Student: The target is a Nudix hydrolase domain-containing protein from Candidatus Magasanikbacteria, possibly just one domain of it, and the binder is a nanobody.

Target: MTEKDLPKLKYDAGAIVINKKTRAIALIKMHHNVWGFPKGGIKENESTLNAAKREVYEETGIKEVEVIAELPPYQRPNSYKLDERLNINMYIFETDEDDLKPVGYDIAEVKWVAIEDVPATLTMTEDIDFFMEVRHKII

Starting nanobody: QVQLVESGGGLVQPGGRLRLSCAASGFPSKISLMQWYRQSPGTERELVAAILLRVGRPDYGDSVKGRFTISRDNAKTTVYLEMNSLKPEDTATYYCSAFPSSEDYWGRGTQVTVSS

Where is the site?

Tutor: It spans the target's N-terminus, His32 to Val34, a strand and loop running from Gln75 to Arg85, and a loop and helix from Thr123 to Asp129. Numbering is sequential along each chain, not by an antibody scheme. All structures and effects on binding here are computed predictions, not measurements.

Student: What does Leu33Met + Arg57Tyr do to the nanobody?

Tutor: Leu33 in CDR1 rests against the target's Pro77 and Leu82, while Arg57 in CDR2 touches its His32 and hydrogen-bonds to its Ser79 backbone. The pair is predicted to be tolerated, with no gain, so the starting design remains the current lead. Met33 keeps leucine's partners, and Tyr57 meets His32 and Tyr80. The pose shifts and binder Asp104 loses its salt bridge to target Arg85, so gains and losses may cancel.

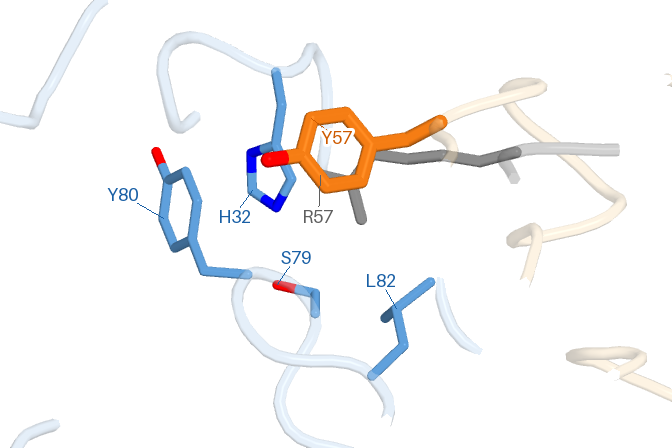
Arg57Tyr near target His32, Ser79 and Tyr80, with the old side chain gray, the new one orange and target residues blue. Here and below, any dashes link polar atoms that lie close in one sampled model; the text goes by what most predictions agree on, which may be fewer bonds.

Student: And Pro100Arg?

Tutor: Pro100 in CDR3 only grazes target Glu126. This mutant is expected to be a much stronger binder and becomes the current lead. Arg100 finds no consistent partner, but binder Ser32 now touches target Thr125, and binder Gln35 hydrogen-bonds to target Arg85. Removing proline may let the loop settle, or positive charge may suit the acidic helix nearby.

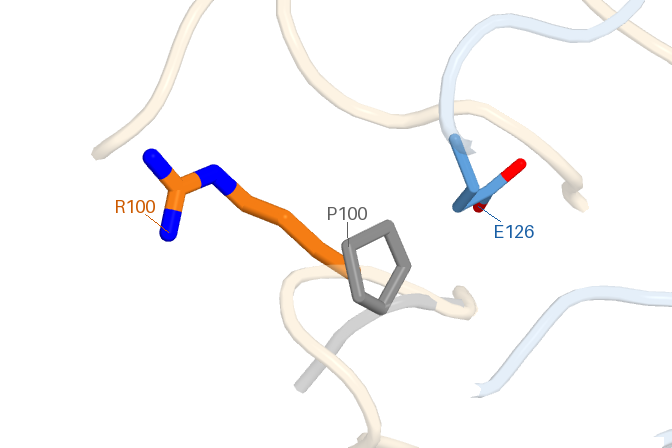
Pro100Arg beside target Glu126.

Student: What about Ala50Pro + Asp59Asn?

Tutor: Both CDR2 residues lie against target Leu82. The mutant is predicted to bind worse. Pro50 still touches Leu82, but Asn59 loses contact, and the bond from binder Gln35 to target Arg85 goes. Proline may distort the strand, though either mutation could be responsible.

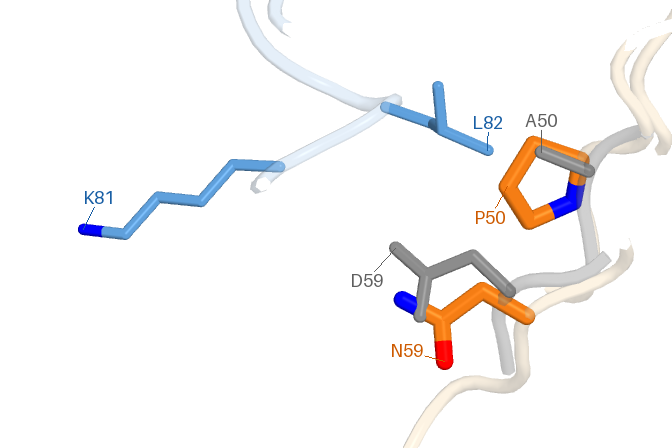
Ala50Pro and Asp59Asn with target Lys81 and Leu82.

Student: How does Arg57Tyr fare alone?

Tutor: In the current lead, Arg57 touches target His32 and hydrogen-bonds to its backbone. The swap is predicted to leave binding about the same and is not kept. Tyr57 contacts His32 and Tyr80, and binder Lys30 and Ser32 gain hydrogen bonds to target Thr125. The arginine's bond disappears, as does one from binder Arg54 to the target's Thr123 backbone, which suggests an even trade.

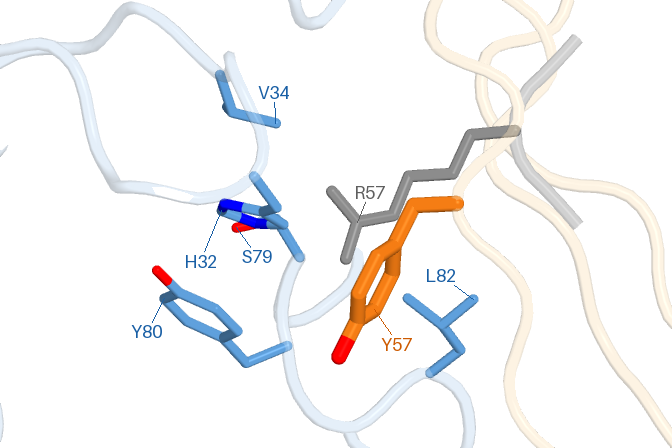
Arg57Tyr among target His32, Val34, Ser79 and Tyr80.

Student: What happens with Gln35Asn + Phe99Leu?

Tutor: Gln35 hydrogen-bonds to the target's Leu82 backbone and Arg85. Phe99 in CDR3 spreads across its Gln75, Arg76, Pro77, Arg85 and Glu126. The mutations are predicted to be tolerated, and the current lead stays. The shorter Asn35 loses its bonds and Leu99 retains only Pro77 and Arg85, so the contacts don't explain why the cost is negligible.

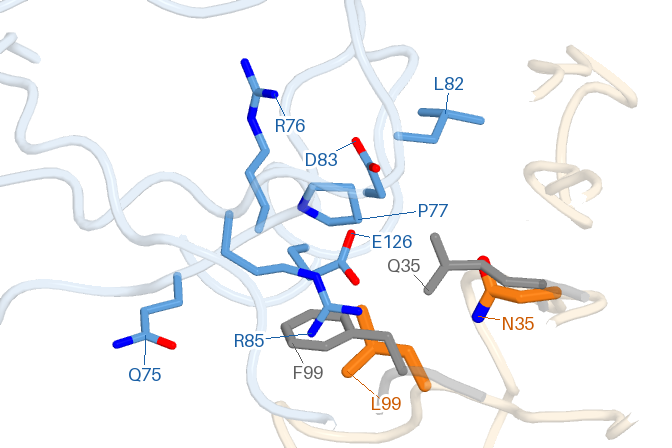
Gln35Asn and Phe99Leu near target Pro77, Leu82 and Arg85.

Student: And Ile31Leu + Arg54Lys + Arg57Tyr?

Tutor: Ile31 has no regular partner, Arg54 bonds to the target's Thr123 backbone and touches its Ile128, and Arg57 holds its His32. The combination is predicted to improve binding, and all three mutations enter the current lead. Leu31 brushes Thr125, Lys54 rests on Thr123, and Tyr57 meets His32 and Tyr80. Binder Lys30 and Ser32 again bond to Thr125, and Ser32 also touches target Met124. Since tyrosine alone is neutral, the gain probably needs at least one of its companions.

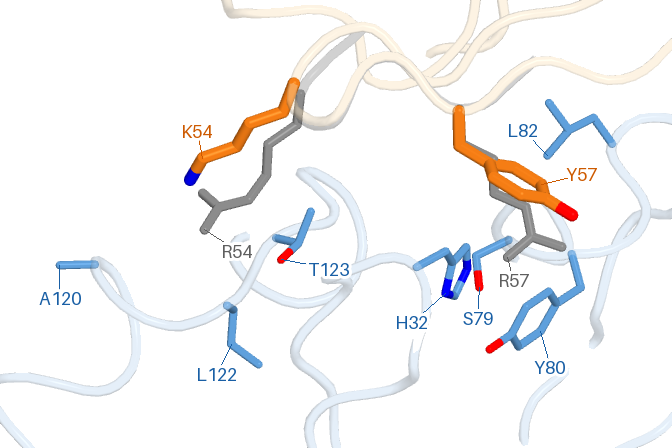
Arg54Lys and Arg57Tyr near target His32, Tyr80 and Thr123, with the old binder laid onto the new pose.

Student: What about Phe99Leu + Ser102Pro?

Tutor: Phe99 covers its broad patch around target Pro77, and Ser102 just reaches target Gln75. Together the mutations are expected to hurt. Leu99 again keeps only Pro77 and Arg85, Pro102 has no lasting contact, and binder Ser32 leaves target Met124. Leucine is tolerated in the earlier pairing, so proline stiffening CDR3 is a suspect, though the background differs too.

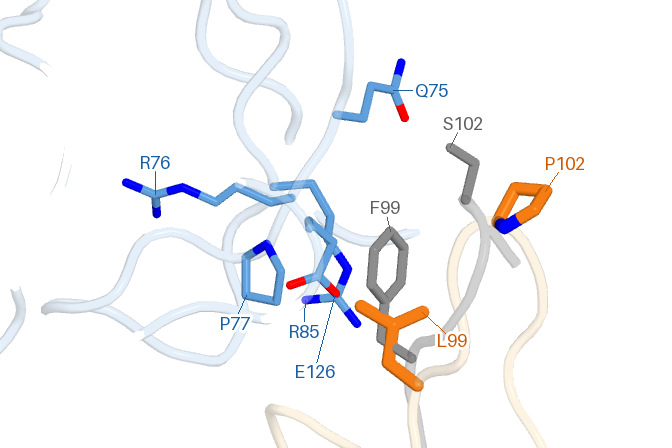
Phe99Leu and Ser102Pro by target Gln75, Pro77 and Arg85.

Student: How about Ser29Arg + Leu33Phe?

Tutor: Ser29 in CDR1 grazes target Thr125, and Leu33 sits against target Pro77 and Leu82. This mutant is predicted to bind far worse. Arg29 forms a salt bridge with target Asp129, but Phe33 loses Leu82. A rigid ring may be too bulky where flexible methionine fits, although the arginine cannot be cleared of blame.

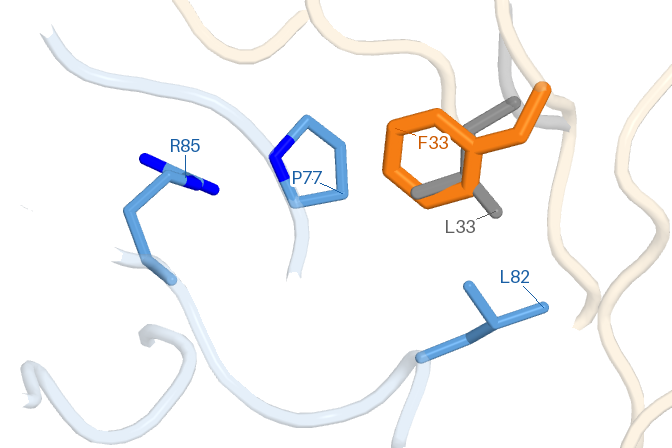
Leu33Phe with target Pro77, Leu82 and Arg85.

Student: What does Lys30Arg + Ala50Ile + Pro58Trp do?

Tutor: The Lys30 backbone bonds to target Thr125, Ala50 touches target Leu82, and Pro58 skims that same leucine. The set is predicted to be severely damaging. Arg30 keeps the bond, Trp58 still only skims Leu82, and Ile50 contacts both Leu82 and Asp83. Meanwhile binder Leu47 loses Asp83 and binder Asp59 loses its bond to the Leu82 backbone. Extra bulk plausibly pushes this target loop out of place.

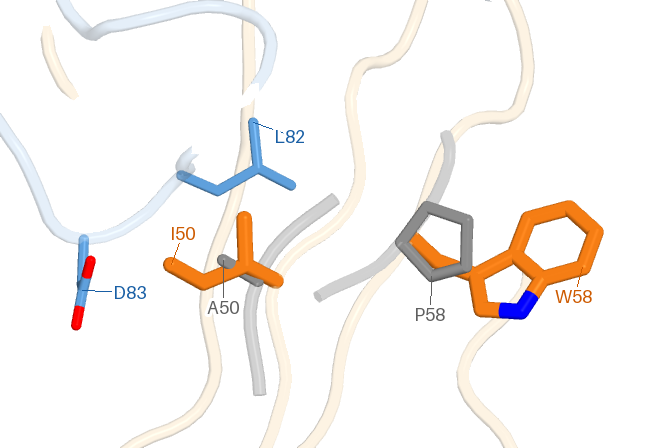
Ala50Ile and Pro58Trp beside target Leu82 and Asp83.

Student: And Ser29Thr + Tyr57Ile + Asp104Asn?

Tutor: Ser29 is at the edge of target Thr125, Tyr57 lies against target His32 and Tyr80, and Asp104 in CDR3 forms a salt bridge with target Arg85. A weaker binder is expected. Thr29 makes no regular contact, Ile57 loses Tyr80 and only brushes its neighbors, and Asn104 keeps a hydrogen bond without the charge pairing. Binder Lys30 and Ser32 also lose backbone hydrogen bonds with Thr125. Any of these losses could contribute.

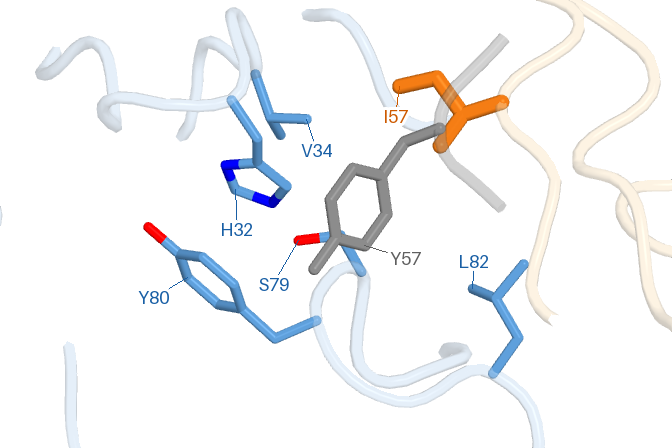
Tyr57Ile among target His32, Val34, Tyr80 and Leu82.

Student: What about Ala50Asp + Tyr57Ile?

Tutor: Ala50 contacts target Leu82, and Tyr57 spans target His32 and Tyr80. The pair is predicted to impair binding badly. No reliable complex emerges, so new contacts can't be read. Aspartate would put a charge against greasy Leu82 and near the target's acidic Asp83, which may compound the loss of the tyrosine ring.

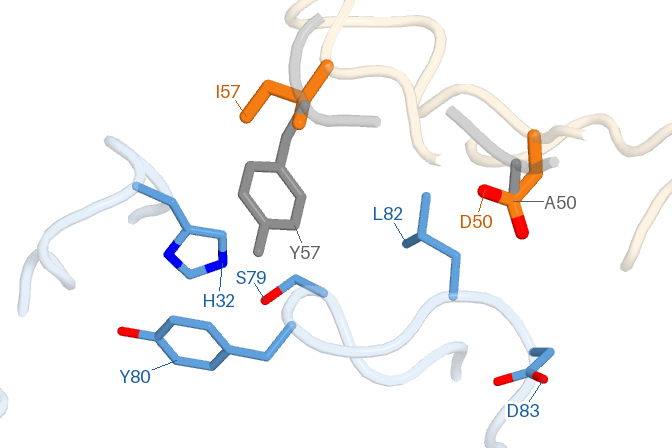
Ala50Asp and Tyr57Ile near target His32, Tyr80, Leu82 and Asp83.

Student: How does Pro28Thr + Tyr57Arg + Arg100Ala fare?

Tutor: Pro28 has no settled contact, Tyr57 meets target His32 and Tyr80, and Arg100, in the current lead, forms a salt bridge with target Asp129. These mutations are expected to hurt. Neither Thr28 nor Ala100 engages the target, Arg57 bonds to the His32 backbone, and CDR1 loosens from target Met124 and Thr125. Since arginine and tyrosine are about equal at position 57 in an earlier background, the missing salt bridge is a reasonable suspect.

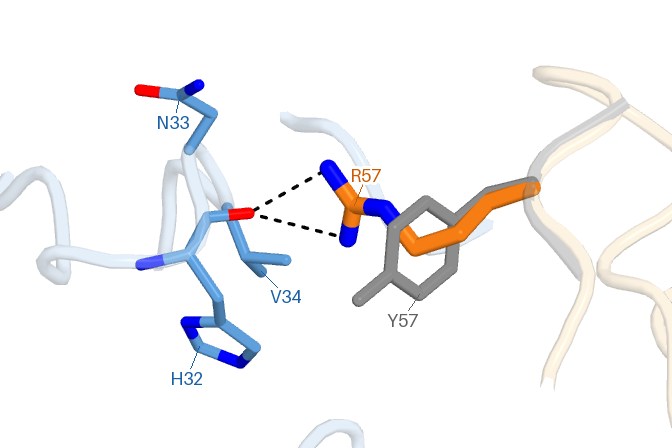
Tyr57Arg by target His32, Asn33 and Val34, with the old binder laid onto the new pose.

Student: And Ser29Asn?

Tutor: Ser29 has only a glancing contact with target Thr125. The mutation is predicted to be tolerated but brings no benefit, so serine stays. Asn29 touches target Asp129 just as lightly, as might be expected at the rim of an interface.

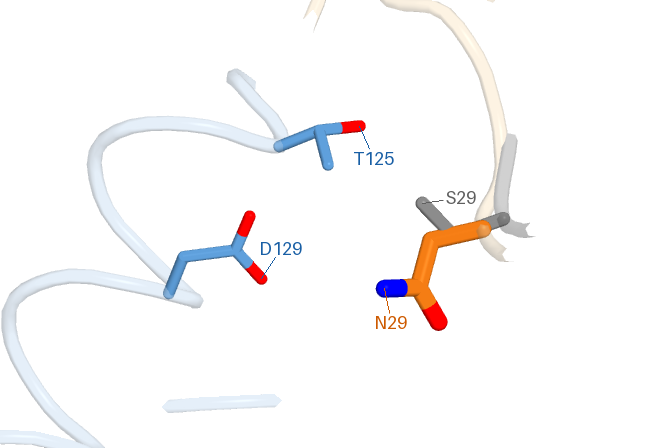
Ser29Asn near target Thr125 and Asp129.

Student: What happens with Ser32Arg + Ser102Met?

Tutor: Ser32 in CDR1 nestles against target Met124 and hydrogen-bonds to Thr125 and Glu126, while Ser102 grazes target Gln75. The mutant is expected to be a far weaker binder, and its placement is too uncertain to assign contacts. Arginine probably cannot fit where the small serine sits, though methionine's share is unknown.

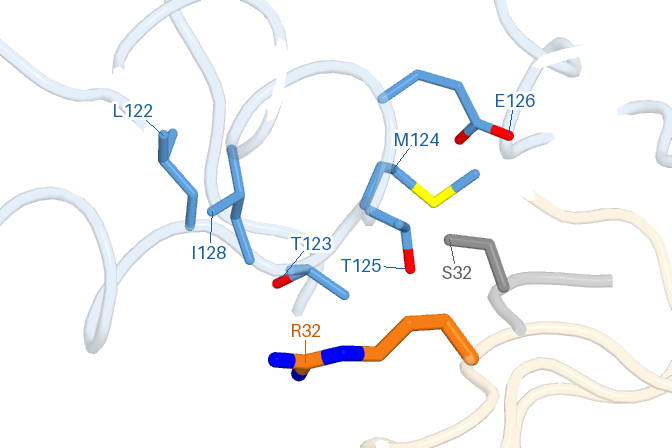
Ser32Arg with target Met124, Thr125 and Glu126.

Student: What about Lys54Pro + Glu103Val?

Tutor: Lys54 leans on target Thr123, and Glu103 in CDR3 has no consistent partner. The pair is predicted to be advantageous and joins the current lead. Pro54 keeps Thr123 and Val103 stays unengaged, so contacts don't explain the gain. Proline might steady the CDR2 turn, or losing a negative charge might help near acidic target residues.

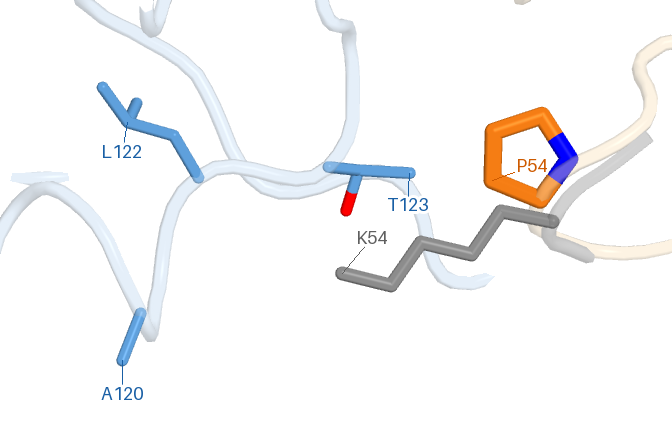
Lys54Pro beside target Ala120, Leu122 and Thr123.

Student: And Ser29Gly + Leu33Ala?

Tutor: Ser29 brushes target Thr125, and Leu33 contacts target Pro77 and Leu82. This mutant is predicted to bind better and becomes the current lead. Gly29 has no regular contact and Ala33 just reaches Leu82, while hydrogen bonds from binder Ser32 to target Thr125 and binder Gln35 to target Arg85 are lost. The contacts don't account for the improvement, but a smaller, more flexible CDR1 may seat more easily.

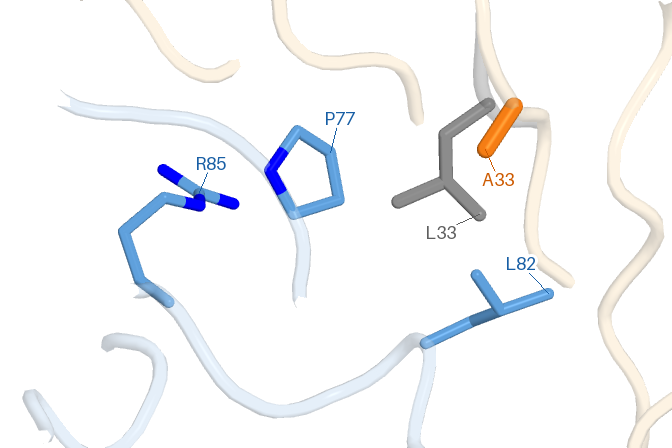
Leu33Ala near target Pro77, Leu82 and Arg85.

Student: Which design is best overall?

Tutor: That one, which is predicted to bind far better than the start. It carries Ser29Gly + Ile31Leu + Leu33Ala + Arg54Pro + Arg57Tyr + Pro100Arg + Glu103Val.

Final nanobody: QVQLVESGGGLVQPGGRLRLSCAASGFPGKLSAMQWYRQSPGTERELVAAILLPVGYPDYGDSVKGRFTISRDNAKTTVYLEMNSLKPEDTATYYCSAFRSSVDYWGRGTQVTVSS

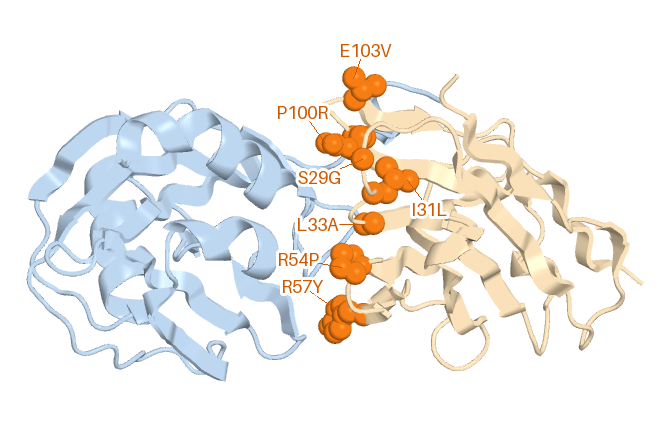
The final complex, with the target pale blue, the binder pale orange and side chains that differ from the start as orange spheres.

Student: So what does this target want from a binder?

Tutor: The predictions favor a close fit around the target's Leu82, made by the binder's small Ala50 and hydrophobic Leu52, with Gln35 and Asp59 bonding to the target backbone. They favor a small hydrogen-bonding Ser32 against target Met124 to Glu126, and Tyr57 against target His32 and Tyr80. In CDR3, Phe99 covers target Pro77 and its neighbors, while Arg100 and Asp104 supply opposite charges to target Asp129 and Arg85. Framework Glu44 and Arg45 likewise pair with target Lys4 and Asp5, though no mutant tests them.

Pro100Arg is the only gain traced to a single mutation, and shorter side chains at 35 and 99 are tolerated together. The predictions also favor glycine at 29 with alanine at 33, and proline at 54 with valine at 103. They argue against arginine at 32, phenylalanine at 33, isoleucine at 57, and proline, bulk or negative charge at 50, although each of those warnings comes from a mutant with several changes.